The target is a DUF3791 domain-containing protein from Prevotellaceae.

Target sequence: MDKIRYINMCITQFGKAFGMPSDMSFNYLKEHKALDFIDECYAAEHLLSLDDAIHDMLIISRRNGGTI

Starting nanobody, numbered sequentially along the chain: DVQLVESGGGLVQPGGSLRLSCAASGRTISTDVVGWFRQAPGKAREFVVAISPSGSTYDAVSLEGRFTISRDNAKNTVYLQINSLRPEDTAVYYCASSELRILLRSGSRELWDYWGQGTLVTVSS

Folding the sequences together gives this model.
Amino acid sequence: MDKIRYINMCITQFGKAFGMPSDMSFNYLKEHKALDFIDECYAAEHLLSLDDAIHDMLIISRRNGGTI
Amino acid sequence: DVQLVESGGGLVQPGGSLRLSCAASGRTISTDVVGWFRQAPGKAREFVVAISPSGSTYDAVSLEGRFTISRDNAKNTVYLQINSLRPEDTAVYYCASSELRILLRSGSRELWDYWGQGTLVTVSS
Repeated sequence: MDKIRYINMCITQFGKAFGMPSDMSFNYLKEHKALDFIDECYAAEHLLSLDDAIHDMLIISRRNGGTI
Repeated sequence: DVQLVESGGGLVQPGGSLRLSCAASGRTISTDVVGWFRQAPGKAREFVVAISPSGSTYDAVSLEGRFTISRDNAKNTVYLQINSLRPEDTAVYYCASSELRILLRSGSRELWDYWGQGTLVTVSS
């Protein structure tokens, strides 16, 4: 799976896990630097399970002001 | 106040074994990735092994399986068993922890949140 498709999948599945439409999920993850994290760390992150990747996005978001 | 405290270091002969402990206080590490690093004199700190919350383990390829990590969540403690010790294993050994799962696939130091002060292992001929 290429990087762009992986990141889009992460956005969609994060939204599903936390009850957000994909546009809200994108904005949340962008605002709290989780998309920057996934982009920078793609080589390692895409080898994890999706649940682990969603977990990491949640943790990074919380460290950067996220409320969920 | 979060602390990781390593213990179990000491002087051993080549071919010997040691078990190091990493006891955590100030947070429960049962949901963390916990790892061991080591730093030989004059060398960069290098990754040794890590363990996931589920108990899956990941070793540095160069260590030939001589290092075994385990966890005891009831004691909030992680162990490193080092077998068949060699003089090149002489180093200060550090434990580290983080909630981030990416650390199961990365030897990078940058994302580890908590570090111990280290315990010295000396393997002398």

All structures and binding outcomes described here were predicted computationally, and none was measured in an experiment.

## Variant 1: positions 102 and 108

The first swaps were I102->V and S108->A, both in the nanobody's CDR3 loop. I102 lay against target residues F37, C41, A44 and E45, with a backbone hydrogen bond to D56; S108 made no lasting contact. The variant ranked better and became the working design. V102 kept all but the C41 contact, and binder L100 gained one with target F37. The smaller valine may have let the loop settle more comfortably, although neither swap was tested alone.

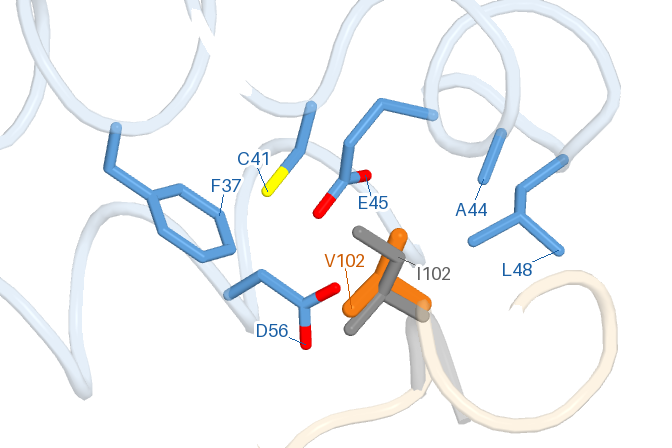
I102->V beside target F37, C41, A44, E45 and D56, with the old side chain gray, the new one orange and the target's residues blue. In every panel, a dashed line is a polar contact in that particular model; a bond that most other predictions lack is treated as absent in the text.

## Variant 2: position 105

R105->Y replaced an arginine resting on the target's A44, L47 and L48. The ranking was essentially unchanged, and the swap was not kept. Tyrosine covered the same residues, while binder L100 lost touch with target F37. This nonpolar patch apparently accepted an aromatic ring as readily as arginine's hydrocarbon stem.

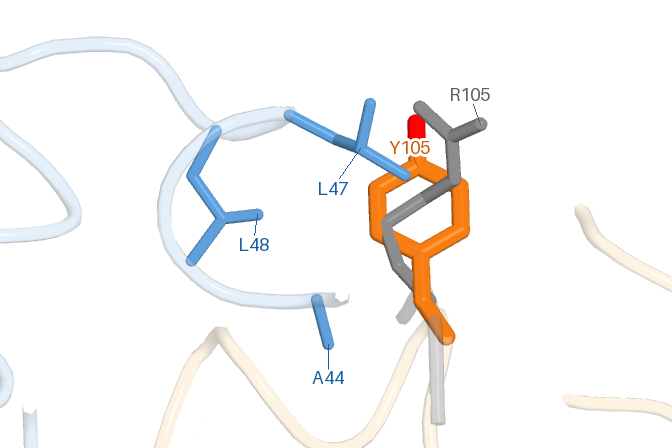
R105->Y beside target A44, L47 and L48.

## Variant 3: positions 100 and 111

L100->Q was paired with L111->I. L100 nestled against target F37, D56, I59 and I60, whereas L111 only grazed F37 and C41. The result was a large predicted loss, and the complex could not be modelled reliably. A polar amide probably suited the largely hydrophobic surroundings of L100 poorly, though the second swap may have contributed.

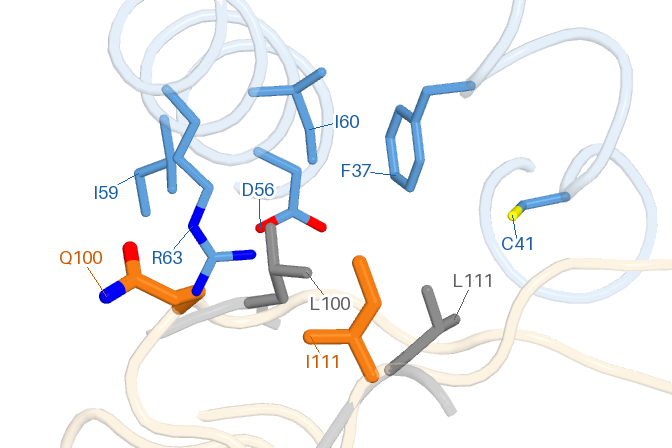
L100->Q and L111->I with target F37, C41, D56, I59 and I60.

## Variant 4: positions 102, 105 and 106

This variant combined V102->I, R105->E and S106->K. On the target, V102 touched F37, A44 and E45 and bonded through its backbone to D56; R105 covered A44, L47 and L48; and S106 brushed A44. It ranked far worse. I102 traded F37 for C41, E105 no longer reached L48, K106 made no stable contact, and binder L100 lost F37. Thinner packing and an added carboxylate near an acidic target are both plausible causes.

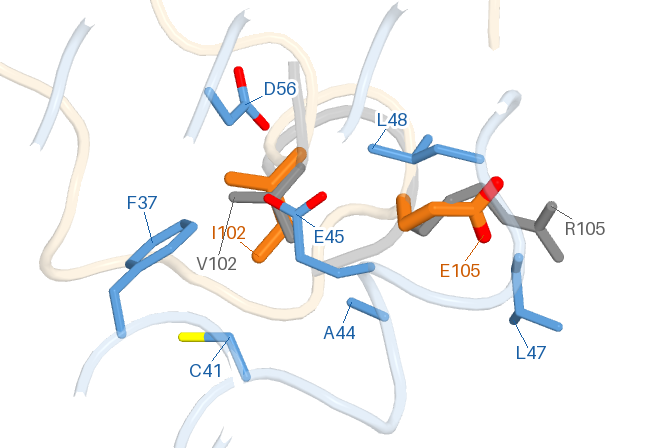
V102->I and R105->E with target F37, C41, A44, E45, L47 and L48.

## Variant 5: positions 99 and 101

E99->I and R101->T removed opposite charges. E99 formed a salt bridge with target R63, touched I59 and made a backbone hydrogen bond to H55. R101 lay along target D52 and H55, with a salt bridge to D52 and a backbone bond to D56. Together the swaps were expected to reduce affinity sharply. The backbone bonds survived, but both salt bridges disappeared, as did the packing of position 101 on H55 and of binder L100 on F37. The backbone bonds evidently could not make up for these side chains.

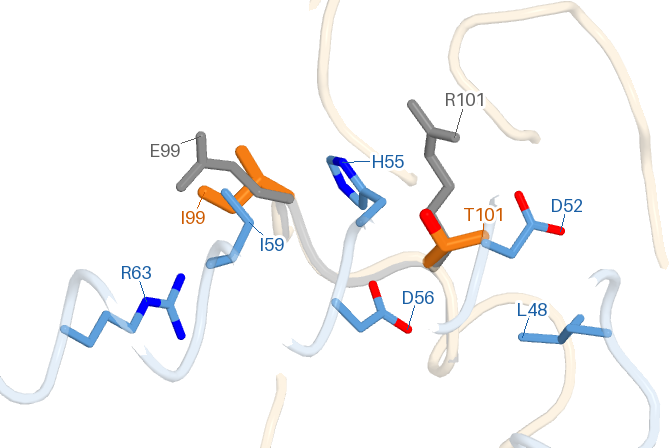
E99->I and R101->T with target D52, H55, D56, I59 and R63.

## Variant 6: position 104

L104->I altered a residue that only skimmed target L48. The variant outperformed the working design in silico and replaced it. I104 remained just as peripheral, but binder V102 now reached target L48, while R105 let go of L47. Isoleucine branches closer to the backbone, so the benefit may have come indirectly, through the shape of the loop.

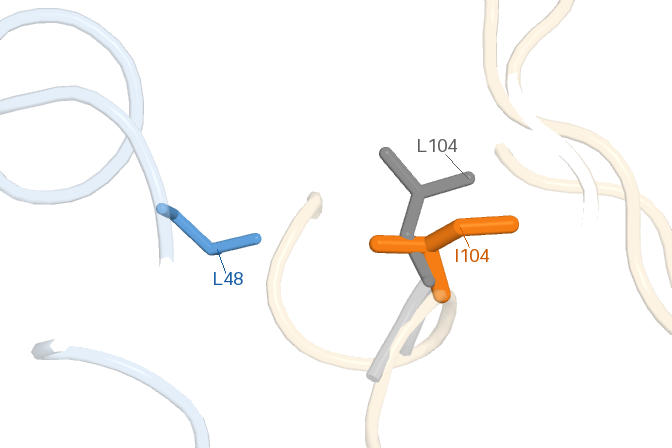
L104->I beside target L48.

## Variant 7: positions 101, 102 and 105

Here the swaps were R101->Y, V102->L and R105->V. R101 held target D52 and H55, V102 touched A44, E45 and L48, and R105 rested on A44. The combination ranked worse. Y101 kept its packing without the salt bridge, L102 gained F37 and C41 but left L48, and V105 touched A44 and L48. Broader hydrophobic contact did not help, perhaps because of the lost charges or the extra bulk at 102.

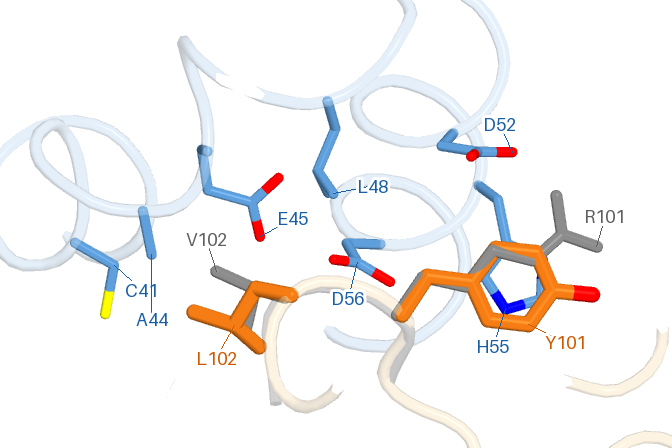
R101->Y and V102->L with target C41, A44, E45, L48, D52 and H55.

## Variant 8: positions 100, 101 and 102

L100->E, R101->I and V102->I rewrote consecutive residues: the leucine against target F37, D56, I59 and I60, the arginine paired with D52, and the valine on A44, E45 and L48. A large predicted loss followed, with no dependable binding geometry. Glutamate would bring a negative charge among hydrophobic residues and next to D56, a likely penalty that cannot be separated from the other swaps.

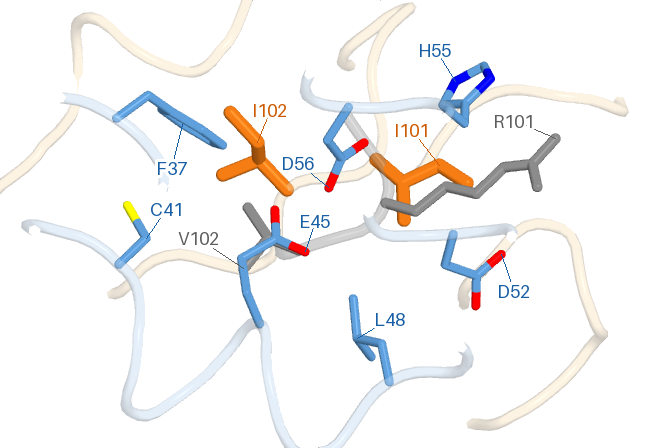
R101->I and V102->I, overlaid on the earlier design's pose, with target F37, C41, E45, D52, H55 and D56.

## Variant 9: positions 101 and 105

R101->Y and R105->Y replaced the arginine on target D52 and H55 and the one on A44. This variant underperformed in silico. Y101 lost the salt bridge and Y105 shifted from A44 to L47 and L48, while binder L100 and V102 picked up target R63 and F37, respectively. Losing both positive charges may have weakened attraction to the acidic target, but the contacts do not settle the cause.

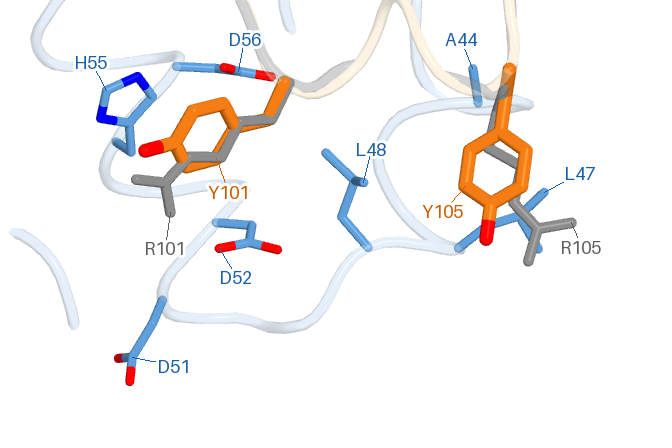
R101->Y and R105->Y with target A44, L47, L48, D52 and H55.

## Variant 10: positions 99, 101 and 102

E99->F, R101->N and V102->I changed the partners of target R63 and D52, along with the valine on A44, E45 and L48. The variant ranked far worse, and its placement on the target was uncertain. Neither phenylalanine nor asparagine can form a salt bridge, so the loss resembled that of variant 5, which altered the same charged pair.

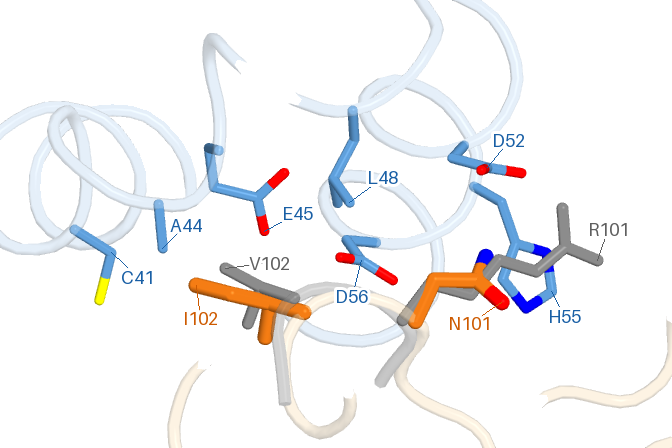
R101->N and V102->I with target A44, E45, L48, D52, H55 and D56.

## Variant 11: positions 101 and 109

R101->Y was next combined with R109->E. R101 lay on target H55 and paired with D52, while R109 had no regular partner. The variant ranked about level with the working design, which was retained. Y101 preserved the packing and the backbone bond to D56, E109 stayed clear of the target, and binder R105 regained L47. Unless the second swap masked a loss, the D52 salt bridge was dispensable here, and overall charge was a poor guide to ranking.

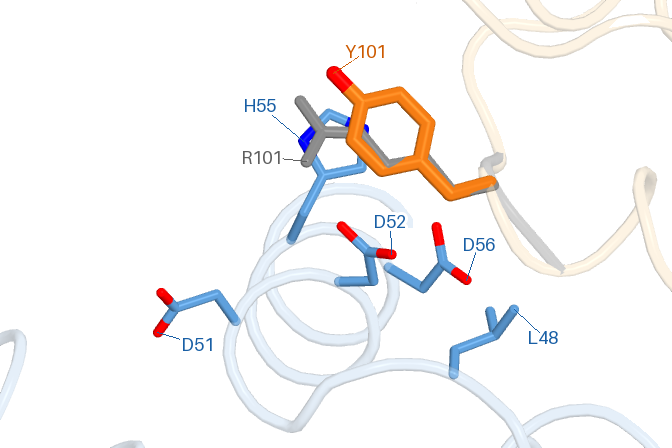
R101->Y beside target D52, H55 and D56.

## Variant 12: positions 100 and 106

L100->R and S106->D introduced charges in place of the leucine on target F37, D56, I59 and I60 and the serine at the edge of A44. They were expected to reduce affinity greatly, and no trustworthy complex emerged. Even with D56 nearby, arginine probably could not replace leucine's hydrophobic fit, though D106 may share the blame.

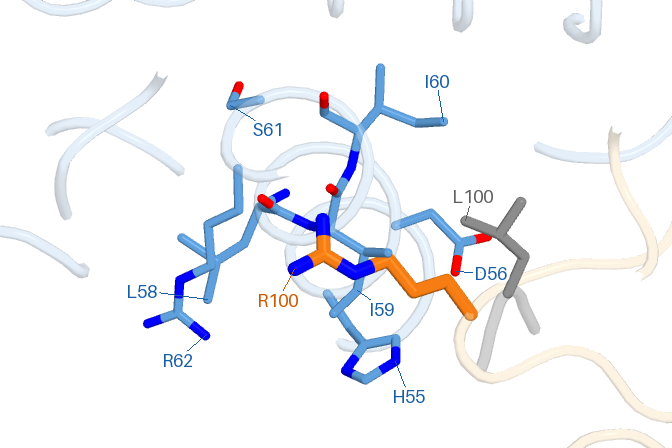
L100->R, overlaid on the earlier design's pose, with target H55, D56, I59 and I60.

## Variant 13: position 105

R105->G removed the side chain that rested on target A44. This single swap produced a large predicted loss. Glycine made no persistent contact, leaving the patch without cover from this position. It may also have loosened the loop, which would help explain so large an effect from a modest contact.

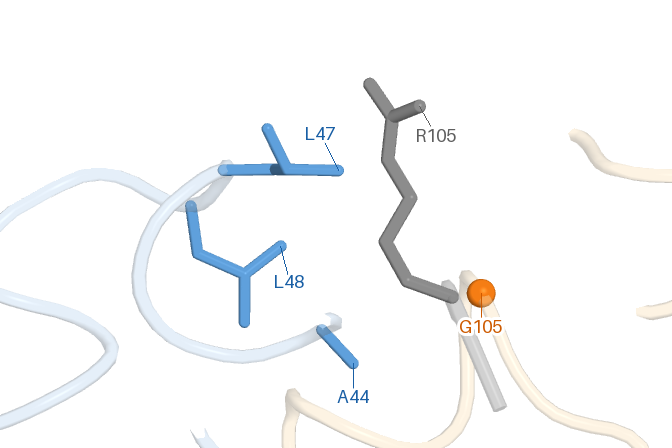
R105->G beside target A44, L47 and L48.

## Variant 14: positions 103, 104 and 105

L103->T, I104->L and R105->Y were made together. L103 had no lasting target contact, I104 grazed L48, and R105 touched A44. The variant gave a predicted gain and became the working design. T103 and L104 stayed off the target, but Y105 spanned A44, L47 and L48; binder R101 also gained L48, and V102 regained F37. Since tyrosine alone had been neutral in variant 2, its fuller coverage probably paid off only alongside T103, or the threonine helped in its own right.

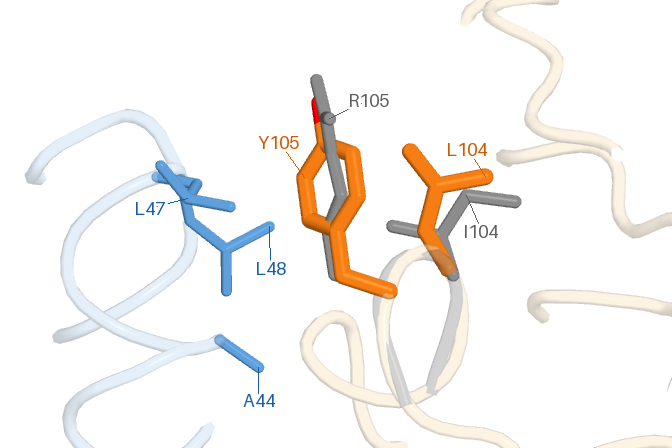
I104->L and R105->Y with target A44, L47 and L48.

## Variant 15: position 111

L111->M changed a leucine that by now sat against target F37. The variant ranked worse. Methionine did not maintain that contact, and binder R101 lost target L48. Although similarly hydrophobic, the unbranched and more flexible side chain seems to have fitted the aromatic ring less well.

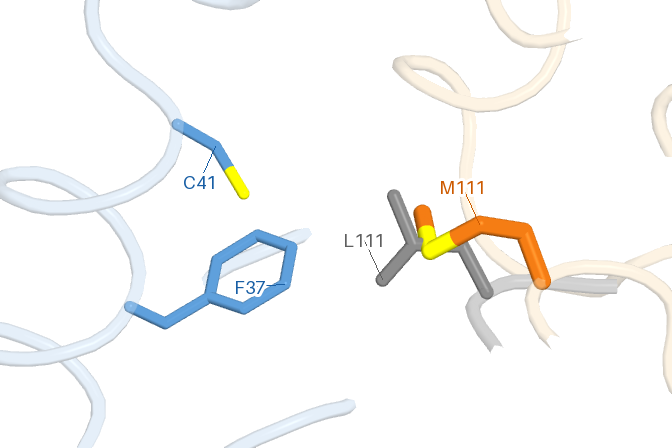
L111->M beside target F37 and C41.

## Variant 16: positions 100, 111 and 113

This variant carried L100->R, L111->I and D113->E. L100 touched target D56, I59 and I60, L111 touched F37, and D113 formed a salt bridge with R63. It underperformed badly in silico, yielding no reliable arrangement of the two proteins. The swaps at 111 and 113 were chemically conservative, making arginine at 100 the likeliest cause, though not a proven one.

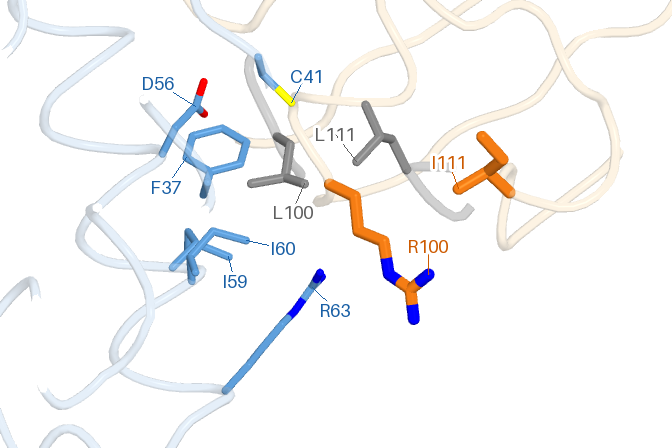
L100->R and L111->I with target F37, D56, I59, I60 and R63.

## Variant 17: positions 99, 102 and 105

E99->R was combined with V102->I and Y105->R. E99 engaged target H55, I59 and R63; V102 touched F37, A44 and E45; and Y105 covered A44, L47 and L48. The predicted loss was large. R99 kept only the backbone bond to H55, I102 added C41, and R105 reached only A44. Binder R101 and L111 also lost target L48 and F37, respectively. Repulsion between R99 and target R63 probably compounded the poorer packing.

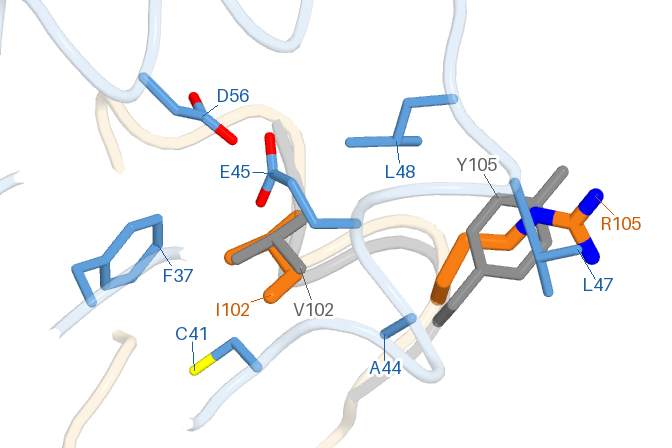
V102->I and Y105->R with target F37, C41, A44, E45, L47 and L48.

## Variant 18: positions 99, 106 and 111

E99->T, S106->P and L111->F replaced the glutamate on target I59 and R63, the serine skimming A44, and the leucine on F37. The variant ranked far worse. T99 lost I59 and offered R63 a hydrogen bond instead of a salt bridge, while P106 remained marginal. F111 touched both F37 and C41, and binder R101 added packing on D56. These additions apparently could not offset the lost charge pair or possible strain from proline.

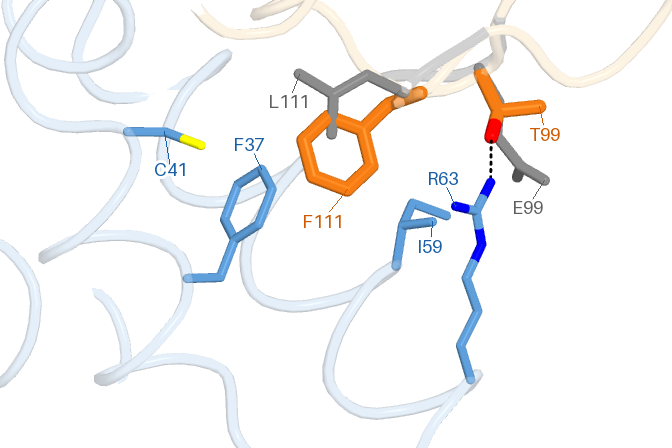
E99->T and L111->F with target F37, C41, I59 and R63.

## Variant 19: positions 111 and 113

L111->I and D113->P changed the leucine on target F37 and the aspartate paired with R63. The pair was expected to reduce affinity markedly. Neither new residue held a contact with the target. Both lost interactions probably mattered, and proline may also have distorted the base of the loop.

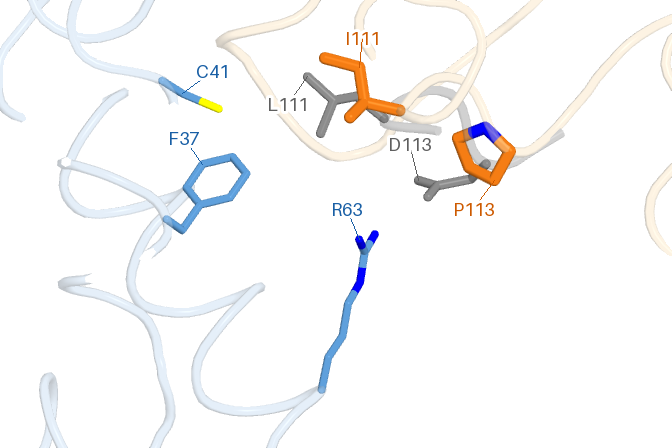
L111->I and D113->P with target F37, C41 and R63.

## What the predictions favor

The best design overall was variant 14, which ranked far better than the start and had a confidently modelled interface. It carried I102->V, L103->T, R105->Y and S108->A, with position 104 back at leucine.

Final sequence: DVQLVESGGGLVQPGGSLRLSCAASGRTISTDVVGWFRQAPGKAREFVVAISPSGSTYDAVSLEGRFTISRDNAKNTVYLQINSLRPEDTAVYYCASSELRVTLYSGARELWDYWGQGTLVTVSS

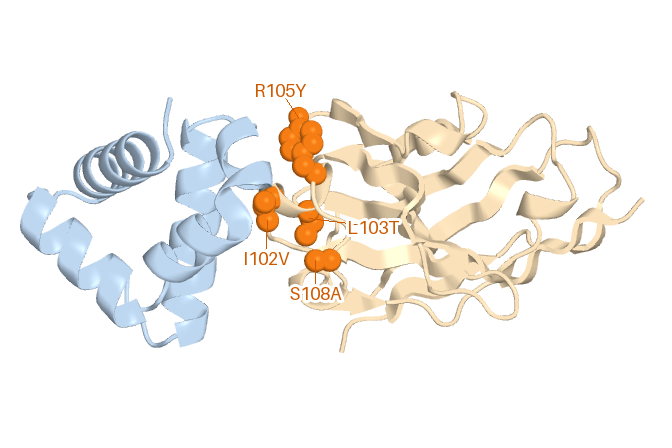
The final complex, with the target pale blue, the binder pale orange and side chains that differ from the start shown as orange spheres.

The predictions favored a CDR3 that laid hydrophobic side chains on the target's helices and flanked them with complementary charges. Binder L100 belonged against target I59 and I60; every variant with a polar or charged residue there lost a reliable pose, although each included other swaps. Position 102 was best served by a compact valine on target F37, A44 and E45, with the backbones of 101 and 102 bonded to D56. Position 105 needed a substantial side chain, tyrosine or arginine, over the patch formed by target A44, L47 and L48. Leucine at 111 suited target F37 better than methionine did.

Among the charges, binder E99 and D113 both paired with target R63, and every variant that changed either ranked far worse, again alongside other swaps. Arginine at 101 was favored against target D52 and H55, though tyrosine was tolerated in one setting.

The predictions argued against polarity at 100, glycine at 105, loss of the acidic partners of target R63, and extra bulk added merely to touch more of the target.